Minibinder design against a DUF3859 domain-containing protein

Target, a DUF3859 domain-containing protein (possibly one domain of it): MRHLALLLLLAGPAFAGAGPSFAGSSEMAGQSFSTAPMQLLERGVICQITAEGARPAPETEQGVINLVEPGRRIDVATAVVPAALGISFGIRFMLADDAPPMALRVVVTHPPMGSRAIERESWVTNAVPGAPGLSLFTFEYPYEMVEGAWTMALEAGGARLLEQHFTVVPAEAAAPVLAACAGPAPMS

Starting minibinder, 66 residues: MLKQASSVSDEEFAKSLAEYFKKVREKYGKTGKIDEEEIKDFFYETRPFDDASFAFDKFAKYVLKQ

Predicted complex (target, then binder):
């Protein structure tokens, strides 16, 4: 609708329909990217993590999103993920200091999962500058360990601000990651 | 199973958004009284509308606070 008074305060008038292109300048080896004001802090594997609650998330395969401690760090920096029970993987991210607070849609894509062949899951999380976010998938059941190309992305206002690619492989094909997780303390 | 860190409580988000709104107003020289319609326009034009009604009250509280 045409209530643009506040939009005139936030958005430059010329950018809404002709915003910056991600195509040529954002393409990189592996096709992962992040665009200001979103920052990728780290990505990879978390060897073990405990959920502290859950909330409804109707656009996910299970209809819920588990809640974990925001301070948890990535244990192994990698985009190659072993298909092994108990392994988690994902992204840690943060808005730049001068960014607006924003609601982000987290979008995860993966090969067909379960009897319903779900390939895309999403939920909303709030972000403010200076407060890292963490979005993960944990393999808790054998049917979840679908090998192949996975992505995790962050979107705001229909624009994709970050996209991280992972490859889930047979556990033996990522033995170094599993070895790093097998010690008394995760490798950092 | 998908997991999300709770990066910001709804209260913290509302406070941060209100502070951002006030900074933007100041940057563009807006010094007049903030009325409820201006707050509504900002909130609903810039936010996804999932759960928006409960978050608006918290946001408005921080904007109208002296």
């Amino acid at each position: 609708m045409r209530h643009l008074a506040l939009l005139l305060l936030l958005a430059g008038p010329a950018f809404a329909g002709a915003g910056p292109s991600f195509a040529g300048s954002s393409e990189m080896a592996g096709q992962s990217f992040s665009t200001a004001p979103m920052q990728l802090l780290e990505r990879g594997v978390i060897c073990q993590i405990t959920a502290e609650g859950a909330r409804p998330a109707p656009e996910t395969e299970q209809g819920v999103i588990n809640l974990v401690e925001p301070g948890r760090r990535i244990d192994v920096a990698t985009a190659v993920v072993p298909a092994a029970l108990g392994i988690s993987f994902g992204i840690r991210f943060m808005l730049a200091d001068d960014a607006p607070p924003m609601a982000l849609r987290v979008v995860v894509t993966h090969p067909p999962m379960g009897s319903r062949a779900i390939e895309r899951e999403s939920w909303v999380t709030n972000a403010v500058p200076g407060a890292p976010g963490l979005s993960l998938f944990t393999f808790e059941y054998p049917y979840e360990m679908v090998e192949g190309a996975w992505t995790m992305a962050l979107e705001a206002g229909g624009a994709r601000l970050l996209e991280q690619h992972f490859t889930v492989v047979p556990a033996e094909a990522a033995a170094p990651v599993l070895a790093a997780c097998a010690g008394p303390a995760p490798m950092s | 199973m998908l997991k999300q860190a709770s990066s910001v409580s709804d209260e913290e988000f509302a406070k941060s958004l209100a502070e951002y709104f006030k900074k933007v107003r100041e940057k563009y020289g807006k010094t007049g009284k903030i009325d409820e319609e201006e707050i509504k326009d900002f909130f609903y034009e810039t936010r996804p509308f999932d759960d928006a009604s409960f978050a608006f009250d918290k946001f408005a509280k921080y904007v109208l606070k002296q």

The site has two parts. The binder's N-terminal strand makes backbone hydrogen bonds with target Asn66 and Val68 on one side and target Leu134, Leu136 and Thr138 on the other. Its first helix rests on a patch around target Pro101, Met102, Asn126 and Val128. All structures and outcomes here are computed, and binding has not been measured. Each variant is built on and compared with the baseline, the best design so far.

Variant 1 is Q4Y+A5Q, in the strand. Binder Gln4 hydrogen-bonds to target Trp123 and Ser135, and binder Ala5 touches target Pro70 and Leu134. Predicted binding is essentially unchanged, and the baseline stays. The strand slips by one residue: the tyrosine lies against target Ile49, Ala51 and Leu136, while the new glutamine inherits the old one's hydrogen bonds, which may explain the even result.

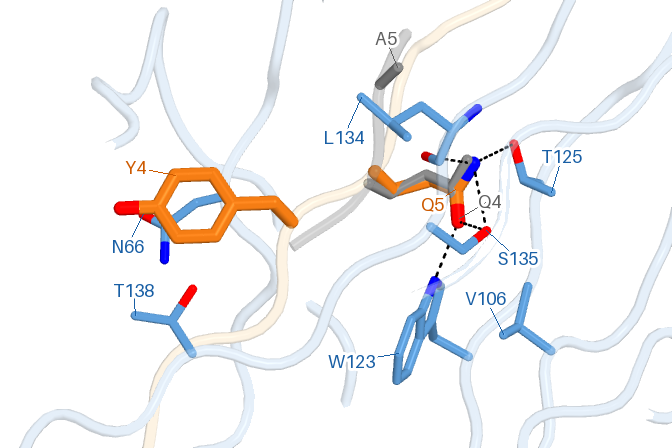
Q4Y+A5Q with target Trp123, Ser135 and Thr138; old side chains are gray, new ones orange and target residues blue. Throughout, dashed lines are the polar contacts of just the one model drawn; the description keeps to bonds found in a majority of the models.

Variant 2 is Q4Y+A5Q+S6T+Y28K. The same pair is joined by changes at binder Ser6, which grazes target Val68 and Pro70, and binder Tyr28, which has no lasting contact. Predicted affinity rises, and this becomes the baseline. The strand slips again, and binder Thr6 sits against target Val68, Gly133 and Leu134, hydrogen-bonding to the leucine's backbone. Threonine suits extended backbones and may secure the new alignment, though its effect cannot be separated from Y28K.

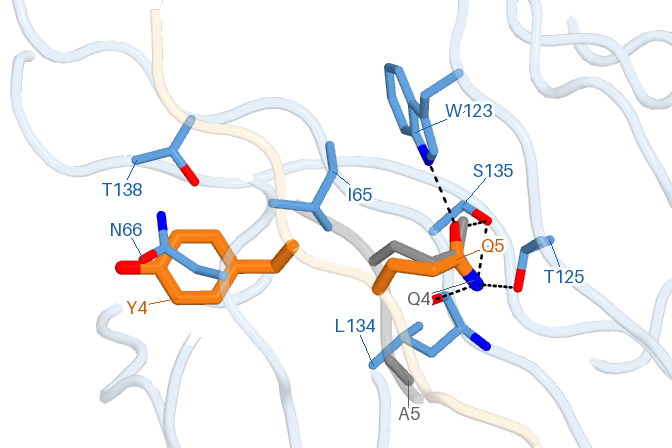
Q4Y+A5Q with target Ile65, Asn66, Trp123 and Ser135.

Variant 3 is L2V+Y4S+Q5Y+T6A. It replaces binder Leu2, now against target Thr138 and Glu140, and the three strand residues just installed. The variant is inferior by the score and is dropped. The strand slides further, putting serine beside target Trp123 and alanine in the glutamine's place. These small side chains probably fill the sites poorly.

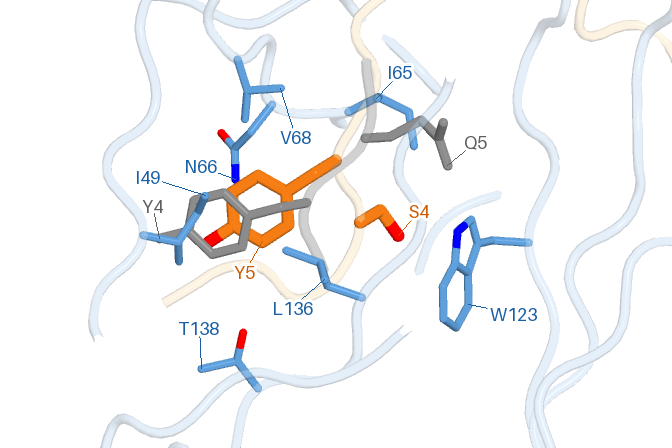
Y4S+Q5Y with target Ile49, Asn66, Trp123 and Leu136.

Variant 4 is M1Q+L2Y+K3F. Besides binder Leu2, it changes Met1, which touches target Met113 and Phe137, and Lys3, which lies along target Trp123 and forms a salt bridge with target Glu121. The predicted effect is neutral, so nothing is kept. The phenylalanine fills the lysine's pocket and reaches target Val108 and Phe137, while the tyrosine hydrogen-bonds to target Glu61 and Glu121. These gains may offset the lost salt bridge.

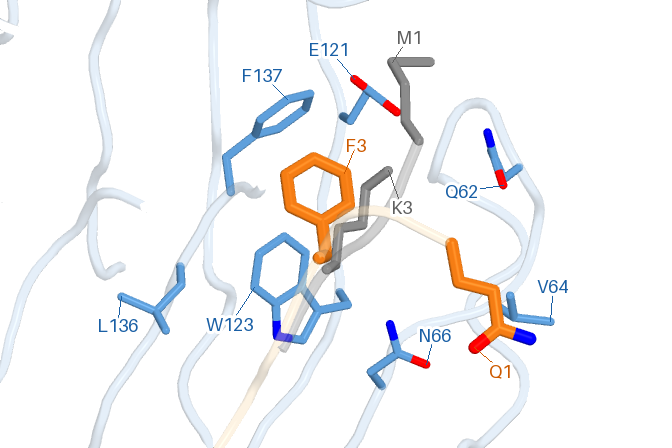
M1Q+K3F with target Gln62, Glu121, Trp123 and Phe137.

Variant 5 is S16A+A60K. Binder Ser16, in the first helix, touches target Pro101 and Val128; binder Ala60, in the third, is outside the interface. Predicted affinity holds about level, and the baseline stands. The new alanine meets the same target residues, suggesting that the hydroxyl is dispensable.

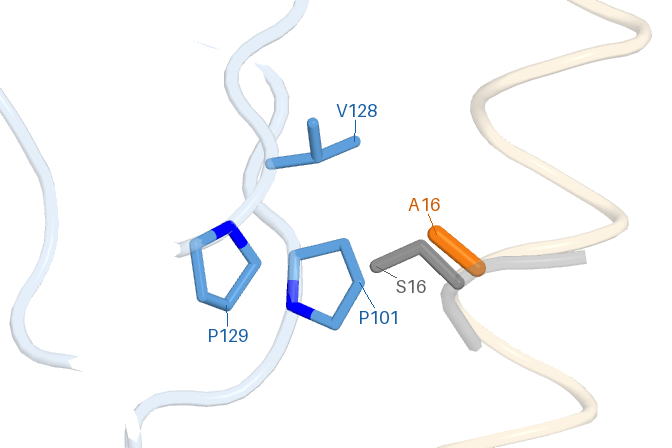
S16A with target Pro101, Val128 and Pro129.

Variant 6 is R47F+F54Y. Neither binder Arg47, in a loop, nor Phe54, in the third helix, contacts the target consistently. Predicted binding is improved, and both substitutions are carried forward. Binder Tyr54 meets target Ala103 and hydrogen-bonds to target Asn126, while binder Phe47 only brushes target Pro101. The added hydroxyl is a plausible contributor, but neither change is tested alone.

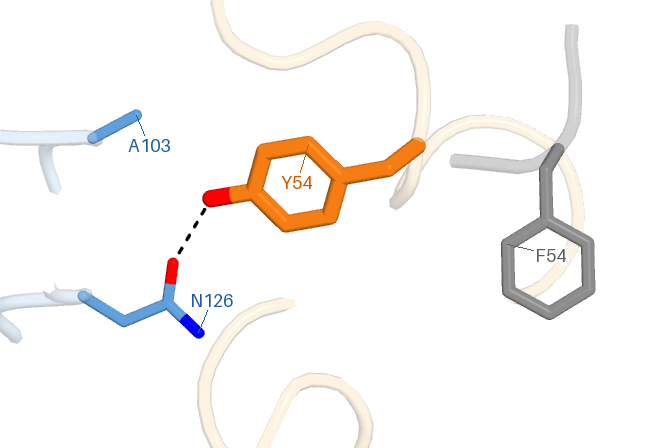
F54Y with target Ala103 and Asn126, the old binder laid onto the new pose.

Variant 7 is S16A+K33P+K58I. Binder Ser16 still touches target Pro101 and Val128, whereas neither lysine has a stable target partner. By the model, this variant is more likely to bind, and it becomes the baseline. The substituted residues gain no contacts, but binder Phe47 settles onto target Pro100, Pro101 and Met102. Since S16A appeared in a neutral variant earlier, the loop proline or helix isoleucine may be acting through the binder's fold.

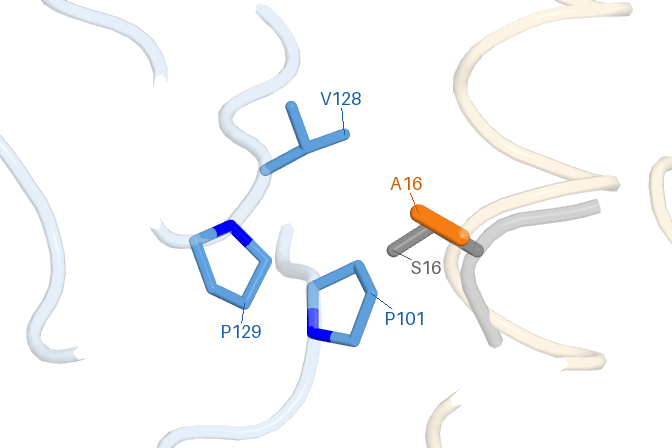
S16A beside target Pro101 and Val128.

Variant 8 is D10H+A16Q+E45M. Binder Asp10 grazes target Asn126, binder Ala16 sits on target Pro101 and Val128, and binder Glu45, in the second helix, lacks a regular contact. Predicted affinity falls sharply, and the variant is discarded. The histidine hydrogen-bonds to target Asn126, but the glutamine loses target Pro101, and binder Lys3 no longer packs against target Glu121. Glutamine may be too bulky here, although the other changes could share the blame.

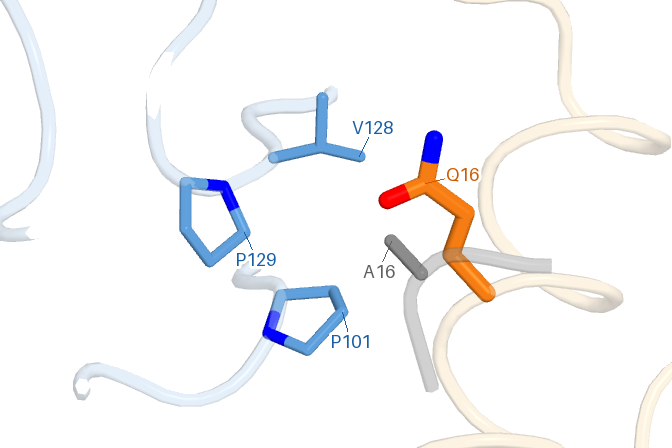
A16Q with target Pro101, Val128 and Pro129.

Variant 9 is L2Y+K3R+F13L+K23R. Binder Leu2 touches target Thr138, and binder Lys3 pairs with target Glu121. In the first helix, Phe13 covers target Pro101, Met102 and Asn126, and Lys23 skims target Asp97. The predicted effect is negative, and the baseline stays. The arginine at position 3 forms salt bridges with target Glu61, Glu121 and Glu144, and the leucine keeps the phenylalanine's partners, yet binder Tyr54 loses target Asn126. Extra charge pairs apparently fail to make up for changes at the helical patch.

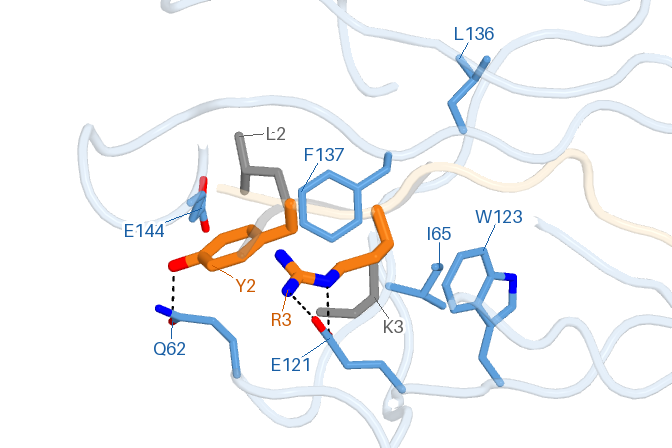
L2Y+K3R with target Gln62, Glu121, Trp123 and Glu144.

Variant 10 is Y4F+Q5A+T6S. Binder Tyr4 rests on target Ile49 and Leu136, binder Gln5 bonds to target Trp123 and Ser135, and binder Thr6 holds target Leu134. Predicted binding is reduced, and none of these is kept. The phenylalanine moves into the pocket that held binder Lys3, leaving alanine at the tyrosine's site and serine at the glutamine's. The lost side-chain packing and hydrogen bonds are the likely cost.

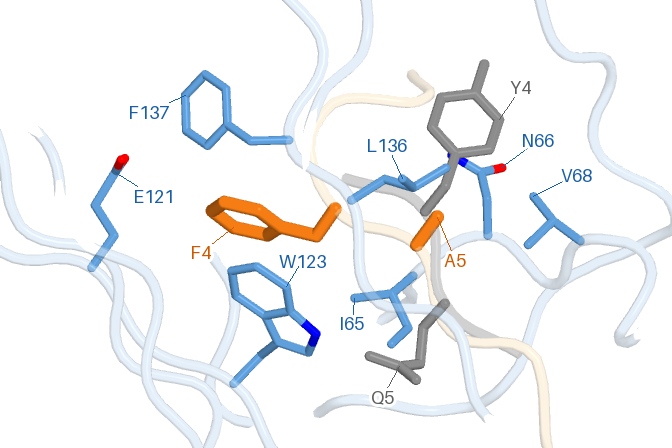
Y4F+Q5A with target Ile65, Trp123, Leu136 and Phe137.

Variant 11 is L2Y+Q5P+F47P+P48G. Binder Leu2 pairs with the target backbone at Thr138, and binder Gln5 at Asn66 and Val68. In the binder's loop, Phe47 covers target Pro100 to Met102 and Pro48 grazes target Gly157. The variant is far inferior by the score and is set aside. The pose shifts and the tyrosine reaches target Glu121, but binder positions 4 and 5 lose their backbone pairing and position 47 loses target Pro101. Proline has no amide hydrogen to donate and probably disrupts the strand; the loop changes may add to the damage.

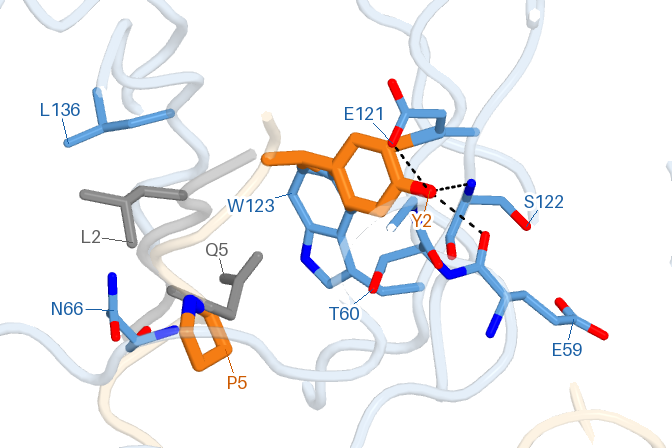
L2Y+Q5P with target Thr60, Asn66, Glu121 and Trp123.

Variant 12 is Y4D+Q5P+T6S+F47Y. It replaces the binder residues against target Ile49, Trp123, Leu134 and Met102, respectively. By the model it is less likely to bind, and the baseline holds. The strand slides back toward its starting alignment, with aspartate hydrogen-bonding to target Trp123, proline against target Pro70 and serine nearly out of contact. Binder Tyr47 bonds to the backbone of target Pro101. The aspartate takes over the glutamine's backbone pairing, perhaps softening the cost of proline.

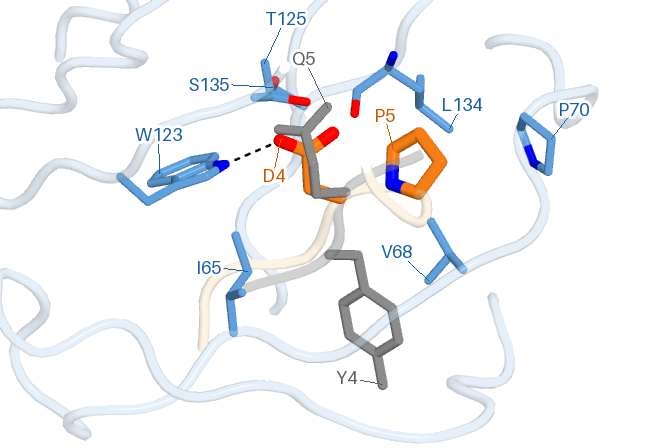
Y4D+Q5P with target Ile65, Pro70, Trp123 and Leu134.

Variant 13 is L2H+D10I. Binder Leu2 lies against target Thr138 and Glu140, and binder Asp10 lightly touches target Asn126. The predicted effect is strongly negative, so both are rejected. The histidine keeps the backbone pairing, the isoleucine finds no partner, and binder Met1 loses target Met113 and Phe137. These contacts hardly explain so large a drop. Both variants that replace Asp10 fare very poorly, so it may stabilize the start of its helix, as aspartate often does.

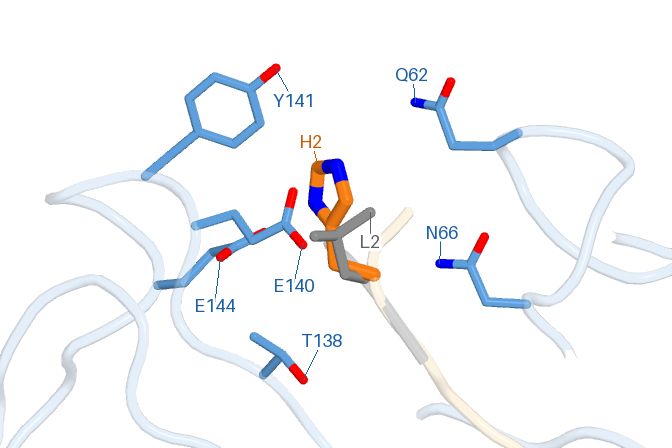
L2H with target Thr138, Glu140 and Glu144.

Variant 14 is F13M+Y20L+D51N. Binder Phe13 and Tyr20 together cover target Ala99 to Met102, and binder Asp51 hydrogen-bonds to the backbone of target Gly157. Predicted binding is greatly reduced, and the baseline remains. The methionine keeps the same neighbors, but the leucine reaches only target Pro100, the asparagine loses the hydrogen bond, and binder Phe47 leaves target Pro101 and Met102. Thinner coverage of this nonpolar patch is a likely cause.

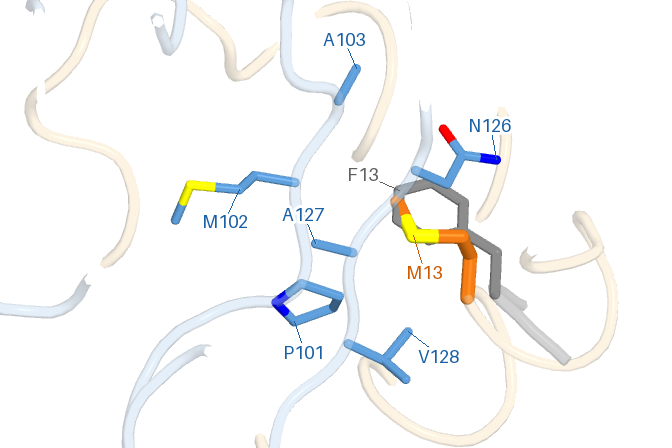
F13M with target Pro101, Met102 and Asn126.

Variant 15 is Q5S+T6S+G32D+A60K. Binder Gln5 bonds to target Trp123 and Ser135, binder Thr6 touches target Val68 and Gly133, and the other two positions are off the interface. Predicted affinity falls, and the variant is not adopted. Both serines keep the backbone pairing but lose those contacts, suggesting that side-chain reach matters even in a well-aligned strand.

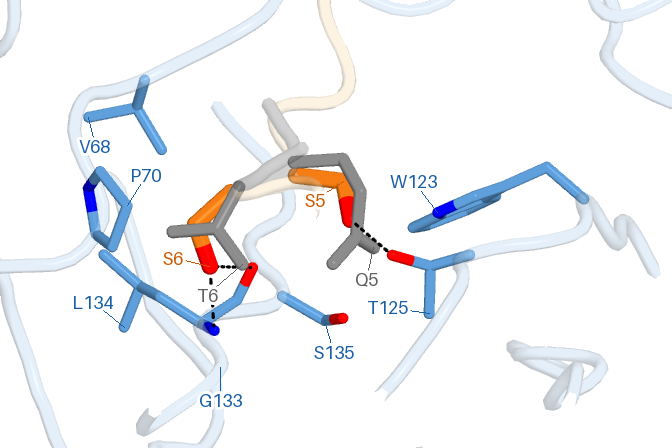
Q5S+T6S with target Val68, Trp123, Leu134 and Ser135.

The best design is variant 7, which carries Q4Y+A5Q+S6T+S16A+Y28K+K33P+R47F+F54Y+K58I. It is far superior to the start by the score, and its interface is predicted with confidence.

Final sequence: MLKYQTSVSDEEFAKALAEYFKKVREKKGKTGPIDEEEIKDFFYETFPFDDASYAFDIFAKYVLKQ

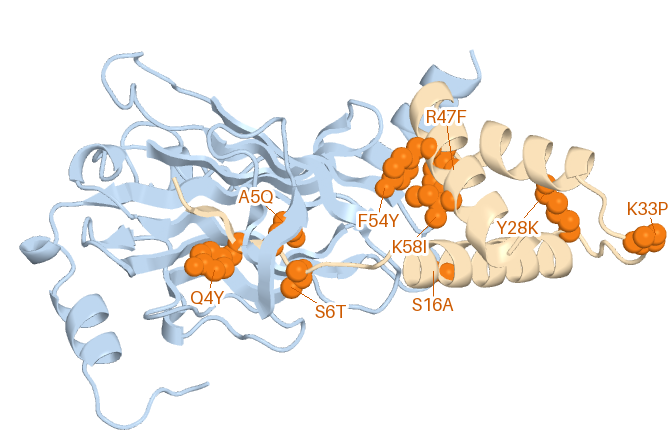
The final complex, with the target pale blue, the binder pale orange and side chains that differ from the start as orange spheres.

The predictions favor a binder strand paired with the target along both edges. Binder position 3 suits a long or aromatic side chain beside target Glu121 and Trp123, and position 4 a tyrosine over target Ile49 and Leu136. Position 5 does best with glutamine reaching target Trp123 and Ser135, and position 6 with threonine against target Leu134. Around target Pro101, the favored binder has aromatic residues at 13, 20 and 47 and a small one at 16, with Asp51 bonding to target Gly157 and Tyr54 to target Asn126.

The predictions argue against proline or very small side chains in the middle of the binder's strand, bulk at position 16, smaller residues over the target's prolines, and replacing binder Asp10. Because every variant combines substitutions, each of these preferences is an inference.